# A nanobody against a bacterial DUF433 protein

The target is a bacterial DUF433 domain-containing protein, possibly just one domain of it. The binding site spans several helices and neighbouring loops, mixing charged and hydrophobic side chains.

Target sequence: MSRPPRILRKPGVCGGDACVRGTRIPVWTLVRMRQLGVPEAEILRSYPSLRAADLAHAWTYAEAHREQIEQAIRENEEDE

Starting nanobody: QVQLQESGGGLVQPGGSLRLSCAASGFTFKYRDMYWVRQAPEKGLEWVSTIKLLSLKTYYKDSVKGRFTVSRDNAKNTLYLQMNSLKPEDAAQYYCATMSQDDDENDYRGQGTQVTVSS

Every structure and binding outcome here is computed rather than measured. Numbering is sequential along each chain, without an antibody scheme. All substitutions are in the binder, and each variant is built on and compared with the running best.

In the starting model, the binder's first recognition loop, CDR1, sits against target M33, V38, E42, S46 and Y47. CDR2 reaches target W28, T29 and the stretch around E77, while CDR3 runs along target G22 to I25.

## CDR2 and its neighbouring loops

If the binder carries T28P+L53I, does it bind more strongly? No, it is predicted to weaken instead. Binder T28 hydrogen-bonds to target S46, and binder L53 rests against target T29. Proline removes the threonine hydroxyl, but the variant cannot be placed reliably on the target, so the cause is uncertain.

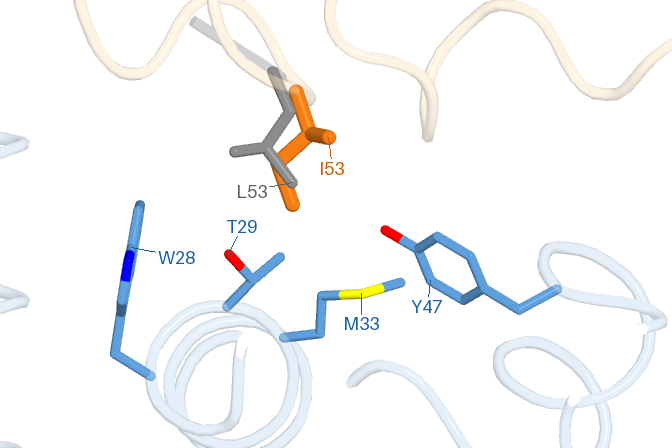
L53I beside target W28, T29, M33 and Y47, with the old side chain gray, the new one orange and target residues blue. Here and below, any dashes link polar atoms that lie close in one sampled model; the description keeps to bonds found in a majority of the models.

Is the binder improved by L53N+D103R? It appears not; predicted binding worsens. Binder D103 lies against target G22 and T23, with a backbone hydrogen bond to G22. Arginine adds bulk and reverses the charge there, while asparagine makes position 53 polar. With no dependable pose, neither can be singled out.

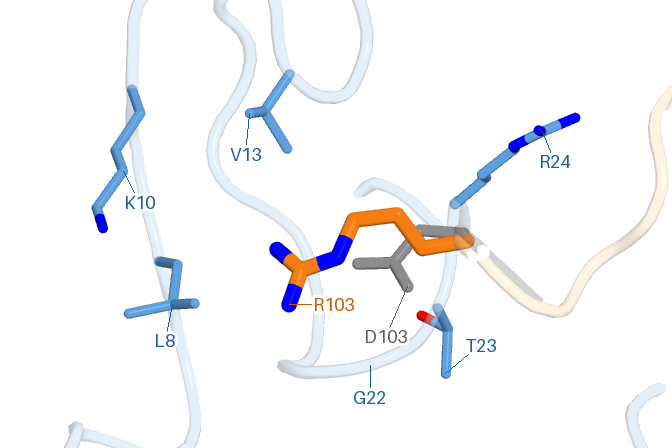
D103R near target K10, G22, T23 and R24.

So if we introduce L53D+T58K, does binding go down? Yes, it drops in the prediction. Aspartate puts a charge where leucine meets target T29, whereas binder T58 has no consistent contact to lose. Lost packing is a possible reason, though the new pose is unreliable.

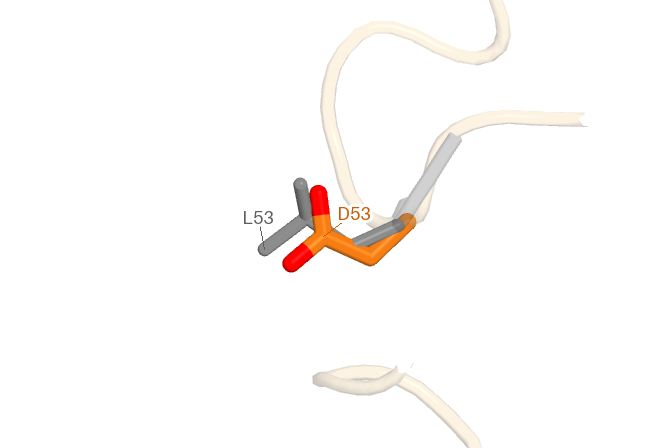
L53D, with the old binder laid onto the new pose and no target residue close enough to draw.

Would D102E+D107T strengthen binding? No, it is predicted to weaken greatly. Binder D102 hydrogen-bonds to target S49, and binder D107 forms a salt bridge with target R24. Lengthening one acid and removing the other might disturb both links, but the model settles on no trustworthy arrangement.

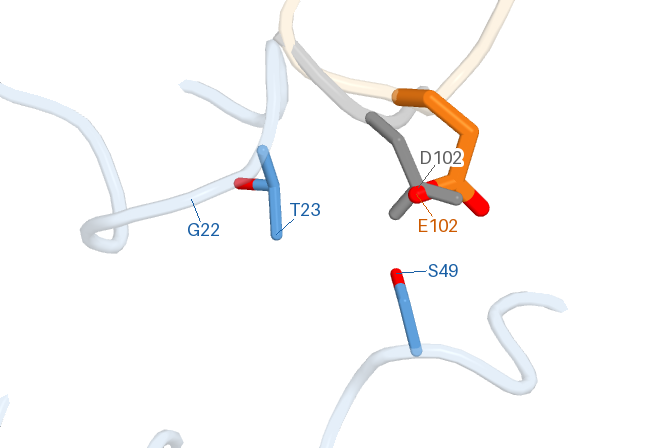
D102E near target G22, T23 and S49.

Does L56S+M99G improve the binder? It appears not; computed binding is far worse. Binder L56 leans on target W28 and E77, and binder M99 on target R24. Both replacements remove packing surface, and glycine may also loosen CDR3, although the new contacts cannot be read with confidence.

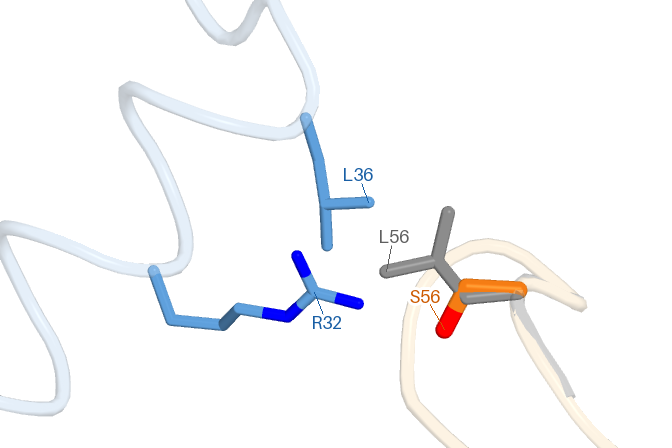
L56S near target R32 and L36, with the old binder laid onto the new pose.

## CDR3 along the target's R24 loop

With D102S+D103V, does binding go down? No, predicted binding holds about steady, and the starting design remains the running best. Position 102 loses its hydrogen bond to target S49, but both new residues make backbone hydrogen bonds to target R24. Valine also preserves the contacts with target G22 and T23, so gains and losses may cancel.

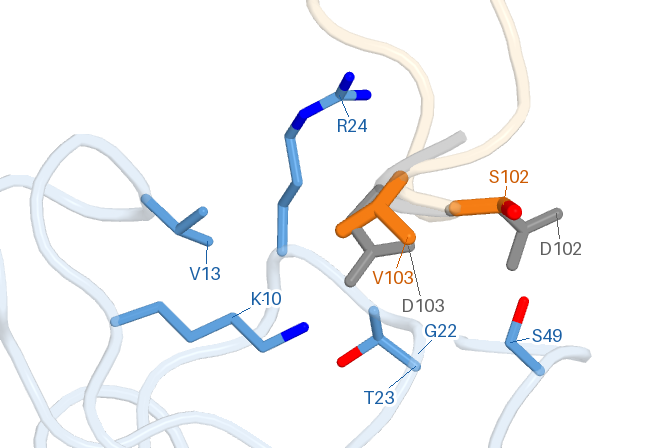
D102S+D103V near target K10, G22, T23, R24 and S49.

If the binder carries Q101M+D102N, does binding get stronger? Yes, it is predicted to, and this becomes the running best. Methionine keeps the backbone pairing with target R24 and lies against target I25 and Y47, a hydrophobic surface that plausibly suits it better than glutamine. Asparagine retains the bond to target S49, and the backbones of binder N102 and D103 gain bonds to target R24.

Binder D107 loses its salt bridge, and binder K52 its contact with target W28. The net gain belongs to the pair, since neither substitution is tested alone.

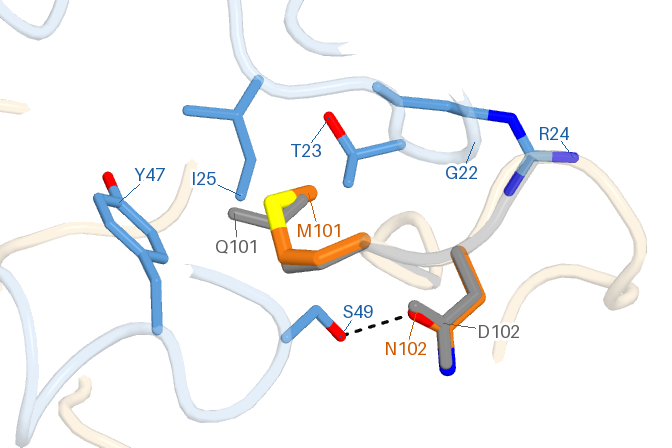
Q101M+D102N near target R24, I25, Y47 and S49.

## The helical face and the flanks of CDR3

Is the binder improved by L53P+E105D? It appears not; modelled binding worsens. Binder L53 only grazes target T29 and Y47 at this stage, proline makes no lasting contact, and position 105 keeps its backbone bond to target R24. These contacts explain little; proline may constrain CDR2 unfavourably.

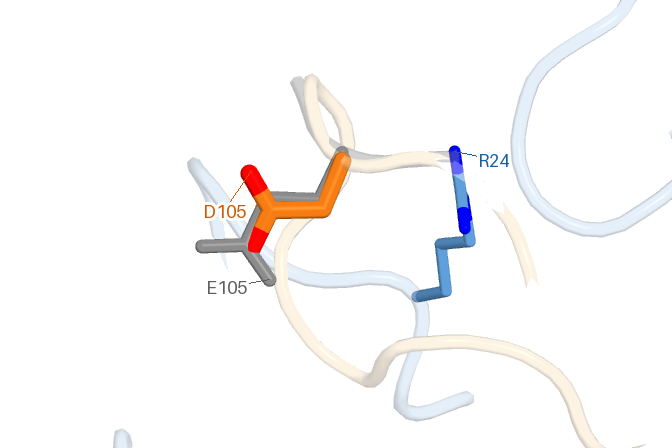
E105D beside target R24.

If we introduce Y31H+M101D, does binding go down? Yes, the predicted drop is large. The smaller histidine loses tyrosine's packing against target V38 and Y47 and its hydrogen bond to target E42. It gains a bond to target S46 as binder T28 loses one. Aspartate keeps the backbone pairing but sets a charge against target I25 and Y47, where shedding water is probably costly.

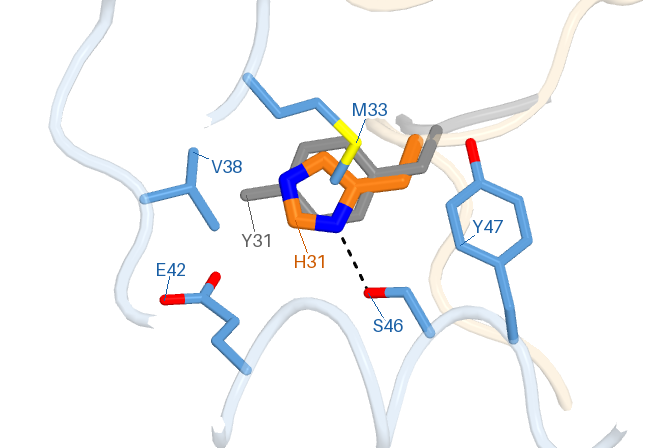
Y31H among target M33, V38, E42, S46 and Y47.

Would L54Y+S100L make binding stronger? No, it is expected to become much weaker. Binder L54 nestles against target R32 and L36, and the backbone of binder S100 bonds to target R24. Both replacements are larger and might crowd the interface, but no reliable pose shows whether they do.

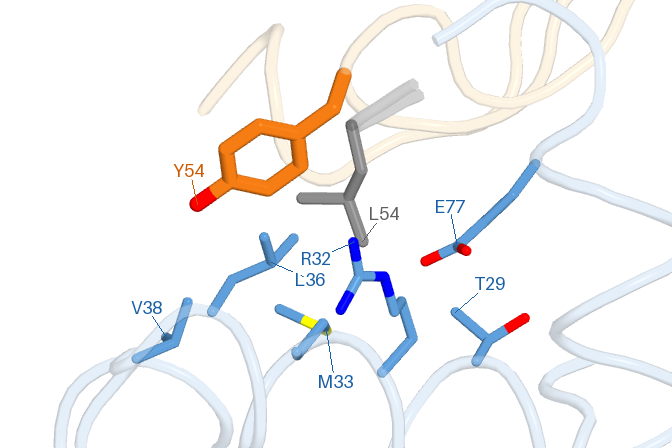
L54Y near target R32, M33 and L36.

Is the binder improved by Y59L+M99E? It appears so; predicted binding strengthens, making this the running best. Position 59 gives up only glancing contact with target E75 and N76, and binder K52 again meets target W28. Glutamate lies against target R24 as methionine does. Their opposite charges may help, although no salt bridge appears and the effect of M99E is not isolated.

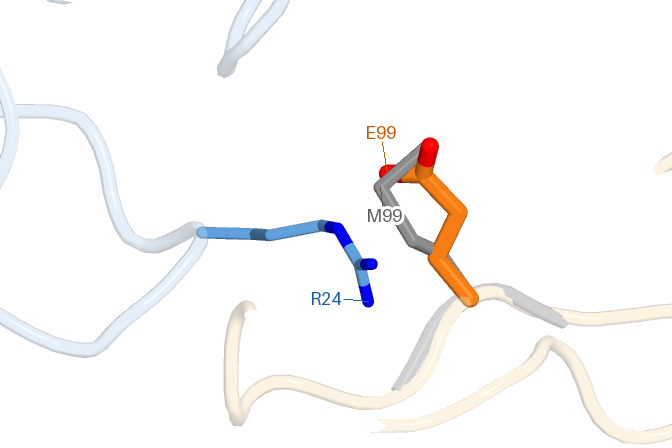
M99E beside target R24.

With Y31F+L53Q, does binding go down? No, it goes up in the prediction, and both substitutions join the running best. Phenylalanine keeps the ring's packing against target M33, V38, E42 and S46, suggesting that the hydroxyl's bond to E42 is dispensable. Glutamine trades contact with target T29 for a hydrogen bond to target Y47, which shorter side chains might not reach. Next door, binder L54 settles against target R32, M33 and L36, while binder K52 and K57 lose some packing.

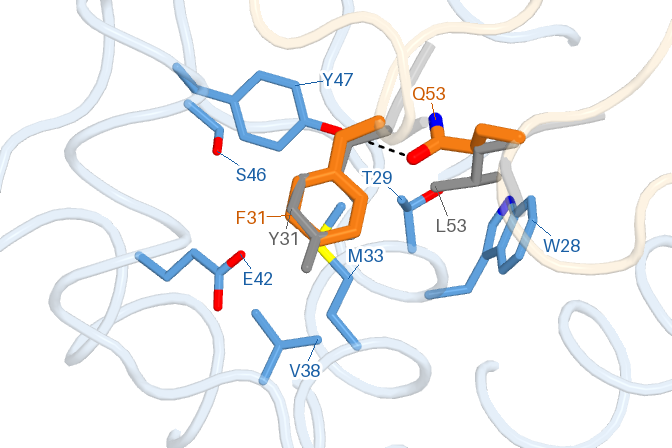
Y31F+L53Q near target T29, M33, V38, E42 and Y47.

## The edges near target K10 and E77

If the binder carries L54Y+D103Q, does binding get stronger? No, the model has it weakening sharply. Tyrosine retains only target L36 of leucine's partners, and neutral glutamine loses the salt bridge that binder D103 now makes with target K10. Hydrogen bonds from binder Q53 to target Y47 and from binder S55 to target E77 also vanish, suggesting that CDR2 shifts.

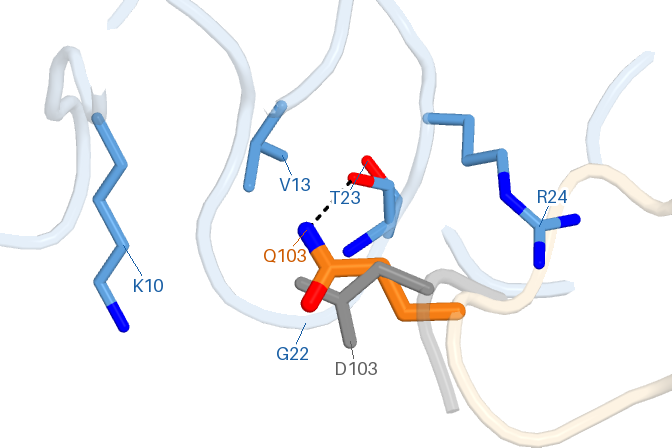
D103Q near target K10, G22, T23 and R24.

Does S55A+E105Y improve the binder? It appears not; predicted binding is far worse. Alanine still touches target E77 but loses serine's side-chain and backbone hydrogen bonds to it. Tyrosine merely brushes target R24, and binder D103 loses its links to target K10 and R24. New salt bridges from binder E99 and D107 to target R24 apparently do not compensate.

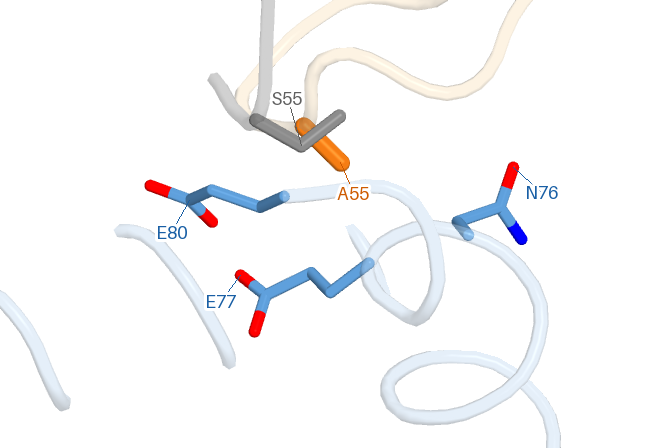
S55A near target N76, E77 and E80.

So if we introduce Q53E+D103I, does binding go down? Yes, computed binding falls steeply. Glutamate bonds to target T29 instead of Y47, and binder S55 loses its hydrogen bonds to target E77. Isoleucine keeps the backbone bonds and adds contact with target V13, but cannot pair with the charge of target K10.

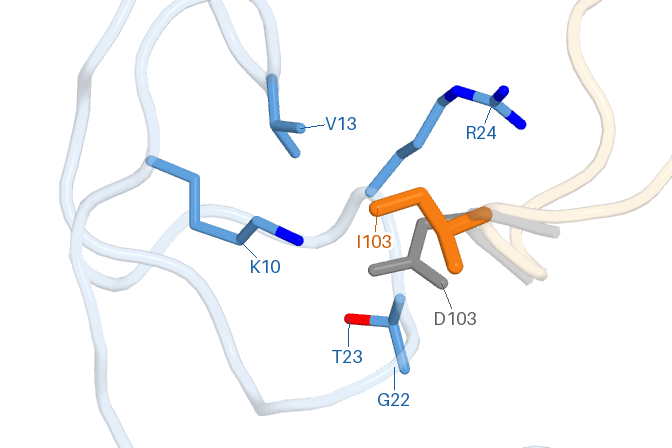
D103I near target K10, V13, G22 and T23.

Would S55N+D107K strengthen binding? No, it is predicted to be much weaker. Asparagine loses serine's hold on target E77, perhaps because it is too large for that geometry. Lysine ends a marginal contact with target R24 and may be repelled by it. Extra packing by binder K57 along target N76 to E78 does not rescue the variant.

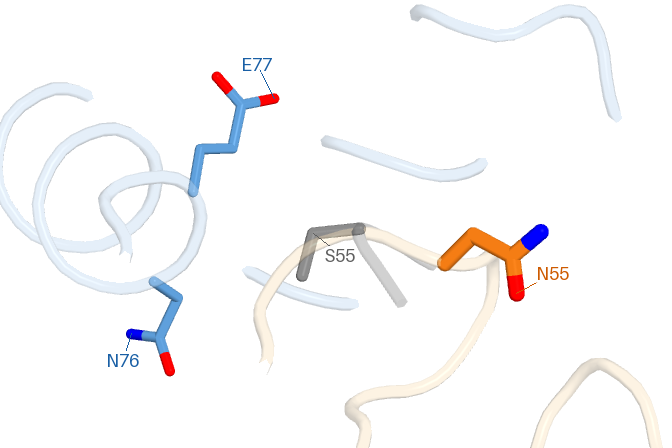
S55N near target N76 and E77.

Is the binder improved by Q53P+D103I? It appears not; modelled binding worsens greatly. Proline loses the bond to target Y47, binder L54 leaves target M33, and binder S55 loses its side-chain bond to target E77. Isoleucine again exchanges the target K10 salt bridge for contact with V13. Either set of losses could be responsible.

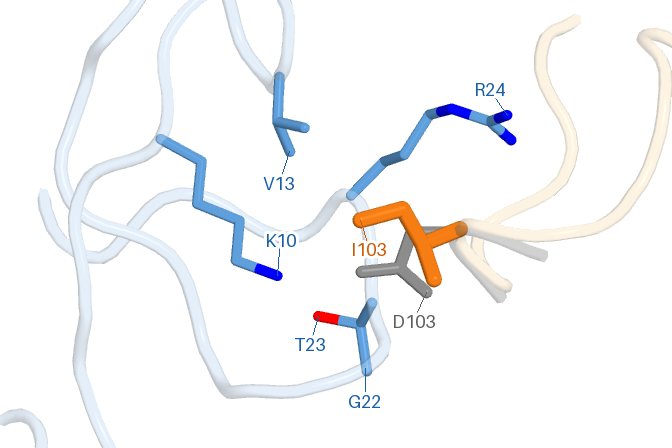
D103I beside target K10, V13, G22, T23 and R24.

## The whole interface

The best design carries Y31F+L53Q+Y59L+M99E+Q101M+D102N and is predicted to bind far better than the start.

Final sequence: QVQLQESGGGLVQPGGSLRLSCAASGFTFKFRDMYWVRQAPEKGLEWVSTIKQLSLKTLYKDSVKGRFTVSRDNAKNTLYLQMNSLKPEDAAQYYCATESMNDDENDYRGQGTQVTVSS

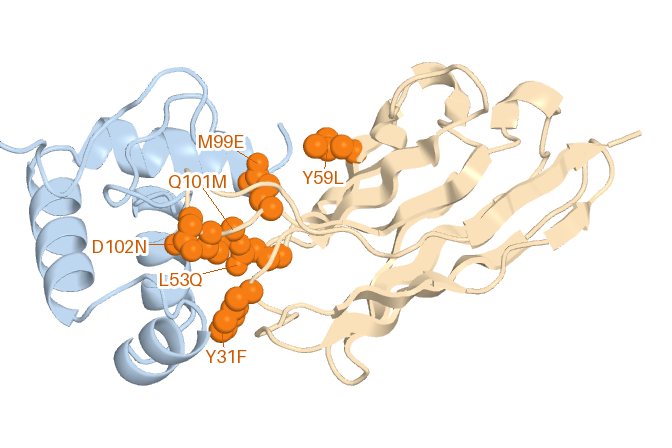
The final complex, with the target pale blue, the binder pale orange and the side chains that differ from the start as orange spheres.

Because substitutions come in pairs, preferences at single positions are inferences. In CDR3, the predictions favor a backbone that hydrogen-bonds to target R24 through binder positions 100 to 103 and 105. Around it they favor glutamate at 99 beside target R24, hydrophobic methionine at 101 against target I25 and Y47, asparagine at 102 for target S49, and aspartate at 103 for target K10, although valine is tolerated there in the starting context.

Across the helical face, they favor phenylalanine at binder position 31 against target M33 and V38, with binder T28 and K30 engaging target S46 and E42. In CDR2 they favor glutamine at 53 reaching target Y47, leucine at 54 against target R32, M33 and L36, and a small serine at 55 bonding to target E77.

The changes to avoid are those found in variants predicted to bind worse: proline or an acid at binder position 53, a bulky ring at 54, loss of the hydroxyl at 55, a negative charge at 101, and removal of the acid at 103 once it pairs with target K10.